Designing a nanobody against a GCN5-related N-acetyltransferase

The target is a GCN5-related N-acetyltransferase from Bacilli, or possibly one domain of it. Its site spans helices and neighboring loops, where hydrophobic side chains lie among polar and charged ones.

Target sequence: MISFRNISRKDISKVSNLRMLLLNNPNSHYGSNNVEELNTIQNAFCDWLKINIENTNINIVISMNDEGVLTSMGIGIIDNRAPIKGSLSGKVGWISSLIVHPDFQNNGLGKETLAHLIEWFSEKSVNKITLQSTEHGEKLYEKMGFNKSIENTFIKEC

Starting nanobody: EVQLVESGGGLVQPGGSLTLSCAASGSNIILYNMAWYRQAPGKKRELVAGITARGSTDYMDSVKGRFTISRDNAKNSVYLQMNSLRAEDTAVYYCAAEDILREEPLLYWGQGTLVTVSS

Co-folded model of the target and the binder:
């Protein structure tokens, strides 16, 4: 049986370990194949979790099985931006670090984790939600009501 | 569940070398911190060397500089290179795995491989 809940302080180590699977992909904008860089990123993420676990603009959803294994995670973030079409309050949701444990894939956990985050955004009156998808996630997000942006994203590294 | 099978043990003279292998199946070792333990007759099992899922290593003092732990995630295997072997290194060597995503600590063990260092 899989249960869903918000992160607690006892979960920080497990959550950071699961997120590292996403980061250990040199072809993704998240990741690296350099061990020292990966360790630095993981330590920064643990520090970020400690600061933000009680932040009401951040929701970190996890799932666990009956054996105490962490099976999925997802992060929802509320940004405060200038008002735009569809968000006169200026609140815009961002979903990141949506990952399912490799041994538990194809069991609907990605969809269910995403649904928990979307429900949280609704409870916060956030009606515009964005994310950056890999090719493998596109069908899920489209089924959940996301549309591809018509505008390109540009990134400058300084 | 991960299953671990050790190999490479045997009889070797003092000063010699051996390479132990630990082949994992049933799960991918990227999900585990891996370690080698040993147990000599009449003694408690002791940690010899560890390597985390991220690749950080640690060694017991008496083997530091002589033993090297490594992991090959593509082959789902962990190795212990043992150099400059001494009689006191005689023991059954066990591969162990600790699940990095489990809430409660749990070690999975292989069946062990015997290393005998004798003159």
């Amino acid at each position: 049986m899989i249960s869903f809940r918000n992160i607690s302080r006892k979960d920080i180590s497990k959550v950071s370990n699961l997120r590292m699977l996403l980061l250990n992909n040199p072809n993704s904008h998240y990741g690296s194949n350099n061990v020292e860089e990966l360790n630095t990123i993981q330590n920064a993420f643990c520090d970020w979790l400690k600061i933000n676990i009680e932040n009401t603009n951040i929701n970190i959803v996890i799932s666990m099985n009956d054996e105490g294994v962490l099976t999925s995670m997802g992060i929802g973030i509320i940004d405060n931006r200038a008002p735009i079409k569809g968000s006169l309050s200026g609140k815009v949701g961002w979903i990141s670090s949506l990952i399912v444990h490799p041994d538990f894939q194809n069991n609907g956990l990605g969809k269910e984790t995403l649904a928990h985050l979307i429900e949280w955004f609704s409870e916060k009156s956030v009606n515009k939600i964005t994310l950056q998808s890999t090719e493998h996630g596109e069908k899920l997000y489209e089924k959940m009501g996301f549309n591809k942006s018509i505008e390109n994203t540009f990134i400058k590294e300084c | 569940e991960v299953q671990l099978v050790e190999s490479g043990g045997g009889l070797v003279q003092p000063g010699g070398s051996l390479t132990l292998s630990c082949a994992a199946s049933g799960s991918n070792i990227i999900l585990y911190n891996m370690a080698w333990y040993r147990q000599a007759p009449g003694k408690k099992r002791e940690l010899v060397a560890g390597i985390t899922a991220r690749g950080s290593t640690d060694y017991m003092d008496s083997v530091k500089g002589r033993f090297t732990i490594s992991r090959d995630n593509a082959k789902n295997s962990v190795y212990l290179q043992m150099n400059s072997l001494r009689a006191e290194d005689t023991a059954v060597y066990y591969c162990a795995a600790e699940d990095i995503l489990r809430e409660e600590p749990l070690l999975y063990w292989g069946q062990g491989t015997l290393v005998t260092v004798s003159s």

Nothing here is measured in a lab: structures are predicted, and each effect is judged by the prediction model's score for the interface. Numbering runs sequentially along each chain, without an antibody scheme. Every substitution is in the binder, and each mutant is compared with the parent sequence, the best design so far.

At the start, the binder's CDR1 loop meets target L21 and H101 to D103, while CDR2 meets target N39 and Q42. CDR3 lies against the target's helical residues from K10 to L18 and its loop from E67 to L70.

1. Q: What do I100→H and R102→W do in CDR3? A: The mutant is predicted to bind far worse. In the parent sequence, binder I100 rests against target N17 and hydrogen-bonds to it through the backbone, while binder R102 forms a salt bridge and a hydrogen bond with target E67. With both rings introduced, the model finds no reliable placement, and neither substitution can be blamed alone.

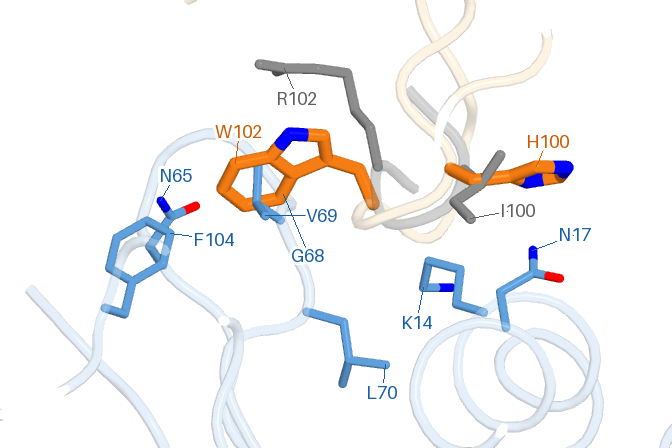
R102→W and I100→H overlaid on the parent pose near target K14, N17 and V69, with old side chains gray, new ones orange and target residues blue. Dashes in these pictures mark polar contacts in a single prediction; the text follows the consensus of the predictions, so the two can differ.

2. Q: What about R102→P alone? A: By the score, it is far inferior. Proline cannot reproduce arginine's bonds to target E67, and it restricts the backbone. Either effect could explain why the binder no longer docks convincingly.

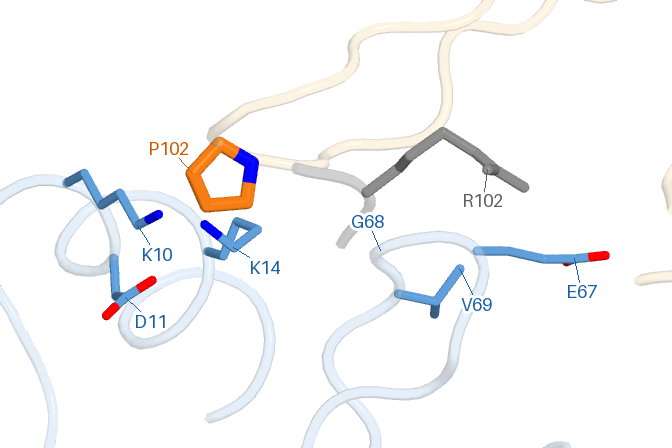
R102→P overlaid on the parent pose, near target E67, G68 and V69.

3. Q: How does R54→L in CDR2 fare alongside R102→Y? A: Binding is far less likely, by the model. Binder R54 hydrogen-bonds to target N39 and Q42 in the parent sequence, which a leucine side chain cannot do, and tyrosine lacks the charge that pairs with target E67. The pose is too uncertain to show new contacts.

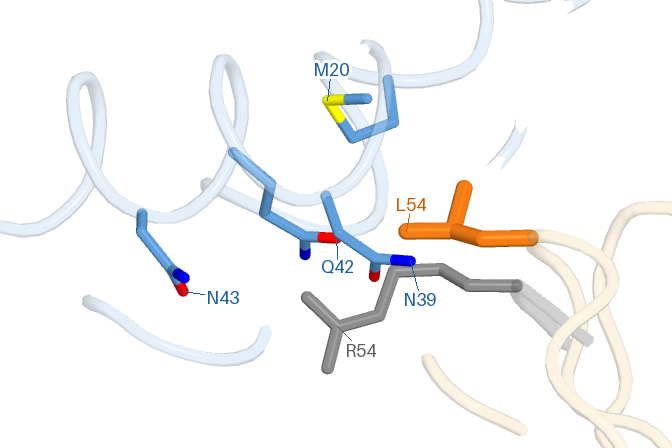
R54→L with target M20, N39 and Q42.

4. Q: And if those positions become small, with R54→S and R102→G? A: Predicted binding is much worse, with no dependable pose. Serine has little reach toward target N39 and Q42, and glycine offers target E67 no side chain. Since binder R102 changes too, this says little about position 54 itself.

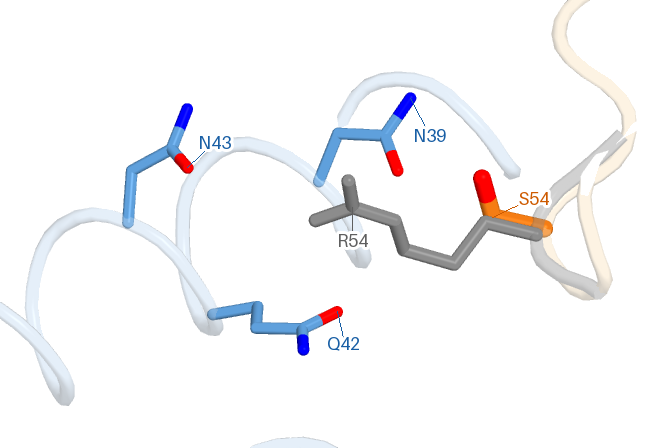
R54→S overlaid on the parent pose, near target N39, Q42 and N43.

5. Q: What follows from R54→F with L101→W in CDR3? A: This mutant is far inferior by the score. Binder L101 normally nestles among target N17, L18, L70 and H101, pairing its backbone with that of target L70. Tryptophan may be too large for that space, but the model cannot place the mutant reliably, and the phenylalanine may contribute.

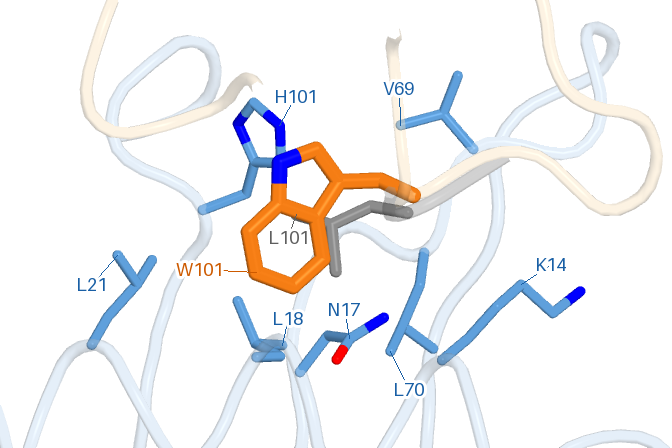
L101→W among target N17, L18, L70 and H101.

6. Q: What does L31→V do in CDR1? A: It is predicted to bind better, and this mutant becomes the parent sequence. Valine keeps leucine's contacts with target H101 and P102. Binder N28 gains a backbone hydrogen bond to target D103, and binder R54 now touches target M20. The shorter side chain may let CDR1 settle closer.

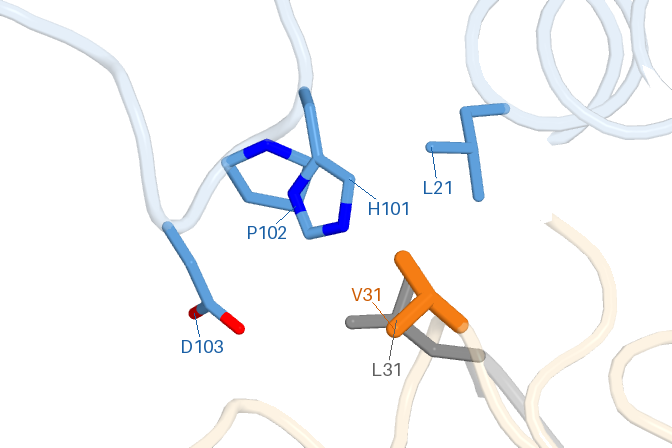
L31→V beside target L21, H101, P102 and D103.

7. Q: How does S27→N, also in CDR1, compare? A: By the model, it is far less likely to bind. Binder S27 hydrogen-bonds to target D103, whereas the mutant has no trustworthy pose. Asparagine can also donate hydrogen bonds, so serine's small size or geometry probably matters.

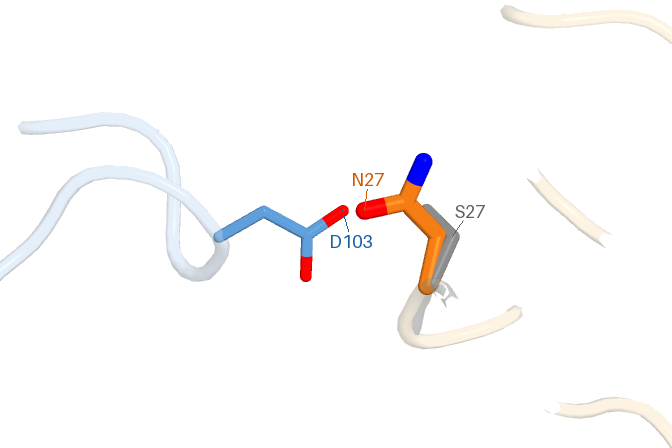
S27→N overlaid on the parent pose, beside target D103.

8. Q: What happens with V31→L plus D99→H in CDR3? A: The pair is predicted to bind far worse. Binder V31 lies against target H101 and P102, and binder D99 only grazes target V69, but the mutant cannot be placed with confidence. The starting design docks with leucine at 31, so suspicion falls on D99→H, perhaps through an effect on loop shape.

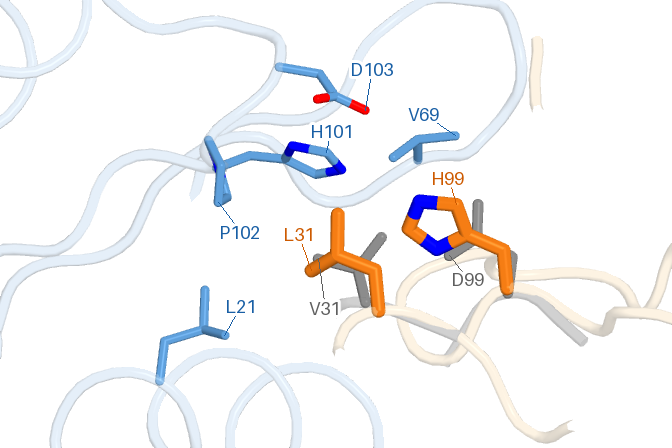
V31→L and D99→H with target V69, H101 and P102.

9. Q: What comes of M34→V in CDR1 together with R54→L? A: The mutant is superior by the score, and both substitutions enter the parent sequence. Position 54 gives up hydrogen bonds to target N39 and Q42, keeps touching target M20 and adds target N24. Binder N28 gains another hydrogen bond to target D103. Leucine plausibly suits the target's nonpolar methionine, though position 34, with no steady target contact before or after, could help indirectly.

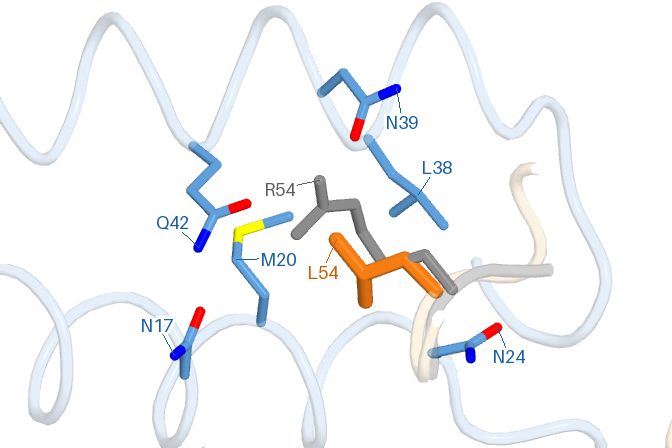
R54→L with target M20, N24, N39 and Q42.

10. Q: How do V31→L and the CDR2 substitution G55→Y fare? A: They make binding much less likely, by the model. Leucine keeps valine's contacts with target L21, H101 and P102, tyrosine leans on target V35, which glycine hardly reaches, and binder R102 regains a salt bridge to target E67 that the parent sequence now lacks. However, binder N28 loses its contact with target P102 and its hydrogen bonds to target D103, which may outweigh those gains.

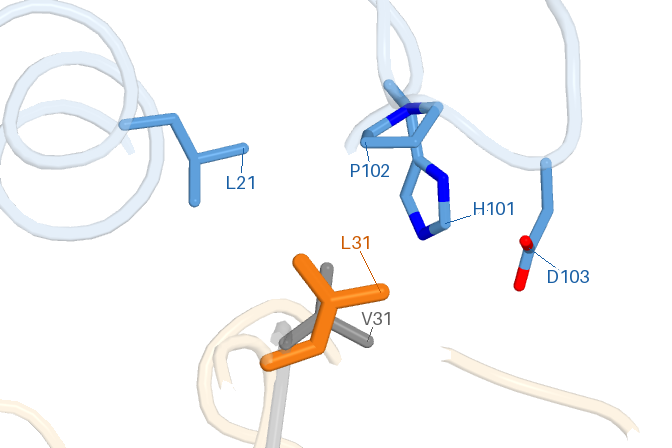
V31→L beside target L21, H101, P102 and D103.

11. Q: What is the effect of I100→L with R102→T? A: The result is far inferior by the score. Leucine preserves the contacts with target N17, but threonine only brushes target V69, against which arginine rests. In CDR2, binder A53 gains contact with target M20 and binder L54 with target L38 and N39, while binder S56 loses a hydrogen bond to target N39. Losing arginine's long side chain is a plausible cause, though it is not isolated here.

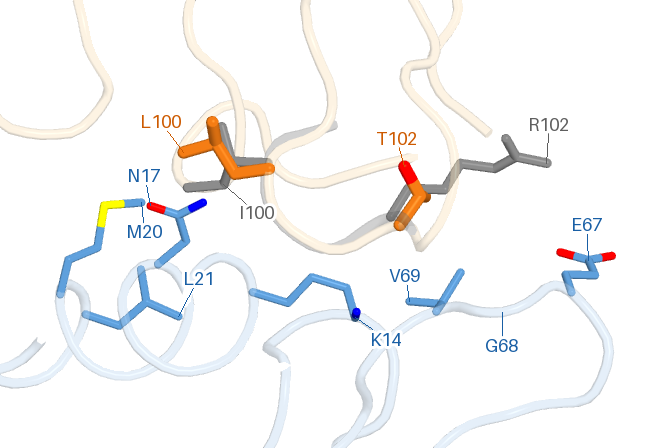
I100→L and R102→T with target K14, N17, G68 and V69.

12. Q: What does L54→I do on its own? A: Predicted binding is about the same, so the parent sequence keeps leucine. Isoleucine still touches target M20 and exchanges target N24 for V35 and L38, while binder S56 loses its hydrogen bond to target N39. This patch seems to accept either aliphatic shape.

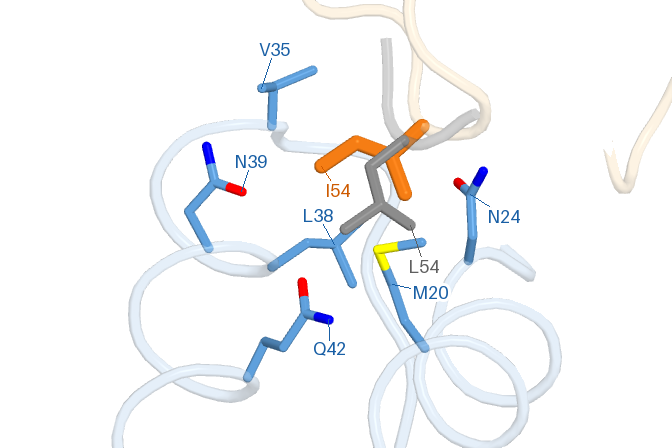
L54→I among target M20, N24, V35 and L38.

13. Q: What about I30→M in CDR1 with L101→E? A: This mutant is far less likely to bind, by the model, and lacks a credible pose. Binder I30 touches target P102 in the parent sequence, and binder L101 sits against target L18 and L70. Burying a charge between those leucines is probably costly, although the methionine may share responsibility.

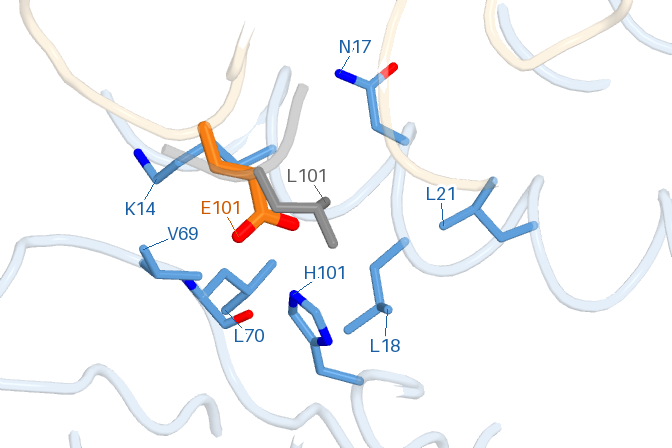
L101→E overlaid on the parent pose, among target N17, L18, L70 and H101.

14. Q: How do D58→S in CDR2 and E104→K in CDR3 compare? A: Together they are predicted to bind better, and both join the parent sequence. Neither position touches the target steadily before or after, so contacts do not explain the gain. A more positive binder might suit a site bearing target D11, E67 and D103, but that is conjecture.

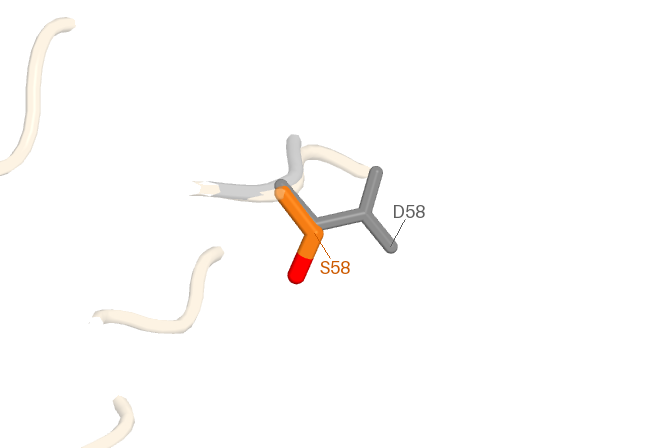
D58→S, with no target residue close enough to be drawn.

15. Q: What happens when I100→L accompanies L101→Y? A: By the score, the mutant is far inferior. Position 100 still touches target N17 but loses its backbone hydrogen bond there. Tyrosine bonds to the backbone of target N17 and keeps the backbone pairing with target L70, yet no longer packs against that leucine. Binder E103 loses contact with target K14 and moves away from target D11, while binder R102 regains its salt bridge to target E67. The larger ring may disturb the fit of CDR3.

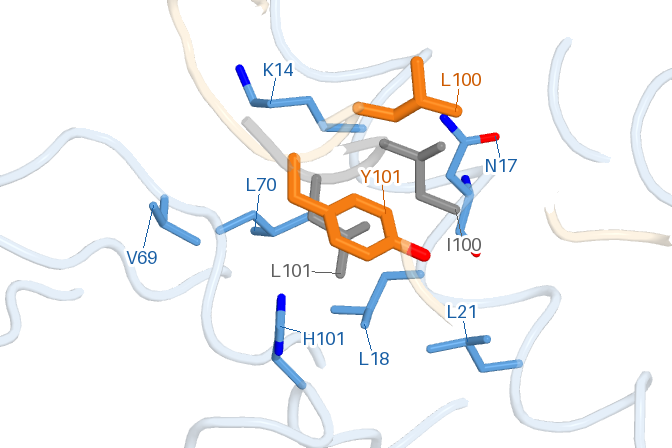
L101→Y and I100→L among target N17, L18, L70 and H101.

16. Q: What do L54→K and D99→T produce? A: Predicted binding is far worse. Lysine gives up leucine's packing with target M20 and N24 and merely skims target V35, N39 and Q42, while threonine loses aspartate's faint contact with target V69. The binder shifts, breaking a hydrogen bond from its N28 to target D103 and the bonds from its E103 to target K10 and G68. Either substitution could drive the shift.

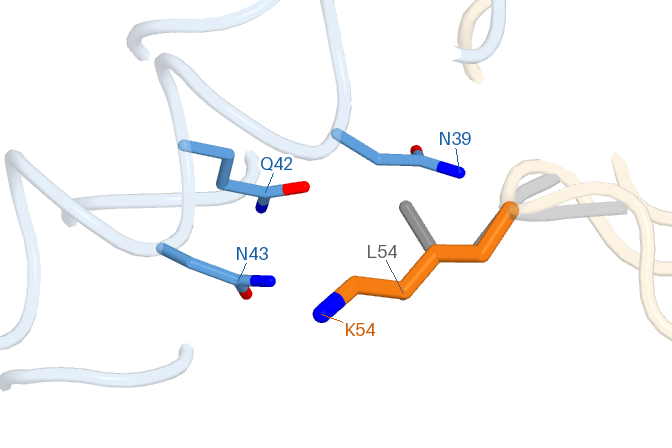
L54→K near target N39, Q42 and N43, with the old binder overlaid on the new pose.

The best design is mutant 14, carrying L31→V, M34→V, R54→L, D58→S and E104→K. It is predicted to bind far better than the start, with moderate confidence in the modelled interface.

Final nanobody: EVQLVESGGGLVQPGGSLTLSCAASGSNIIVYNVAWYRQAPGKKRELVAGITALGSTSYMDSVKGRFTISRDNAKNSVYLQMNSLRAEDTAVYYCAAEDILREKPLLYWGQGTLVTVSS

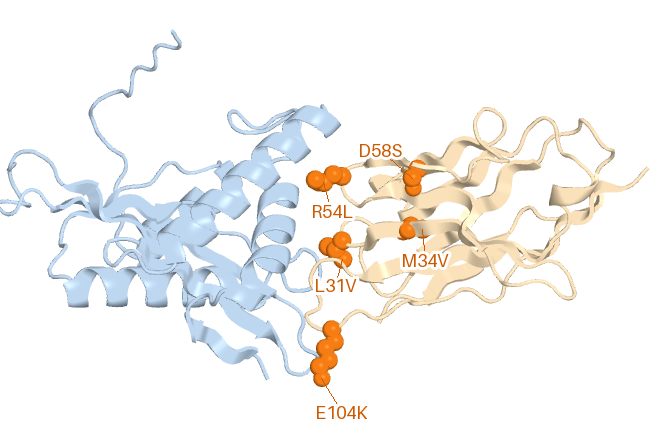
The whole final complex, with the target pale blue, the binder pale orange and side chains that differ from the start as orange spheres.

The predictions favor a binder that keeps its central CDR3 residues. Binder L101 fits among target N17, L18, L70 and H101, binder I100 holds target N17, and binder E103 pairs with target K10 and the backbone of target G68. Arginine is preferred at binder position 102, where it ends up against target V69; its salt bridge to target E67 appears neither necessary nor sufficient.

In CDR1, the model favors compact side chains: binder S27 and N28 hydrogen-bonding to target D103, and binder V31 against target H101 and P102. In CDR2, it favors leucine or isoleucine at 54, beside target M20. Serine at binder 58 and lysine at 104 are favored as a pair, despite making no steady contact.

The predictions argue against asparagine at binder 27, leucine at 31 and proline at 102. With less certainty, because the substitutions come in pairs, they also discourage other replacements at 102, aromatic or acidic residues at 101, lysine at 54, and changes at 99 or 100.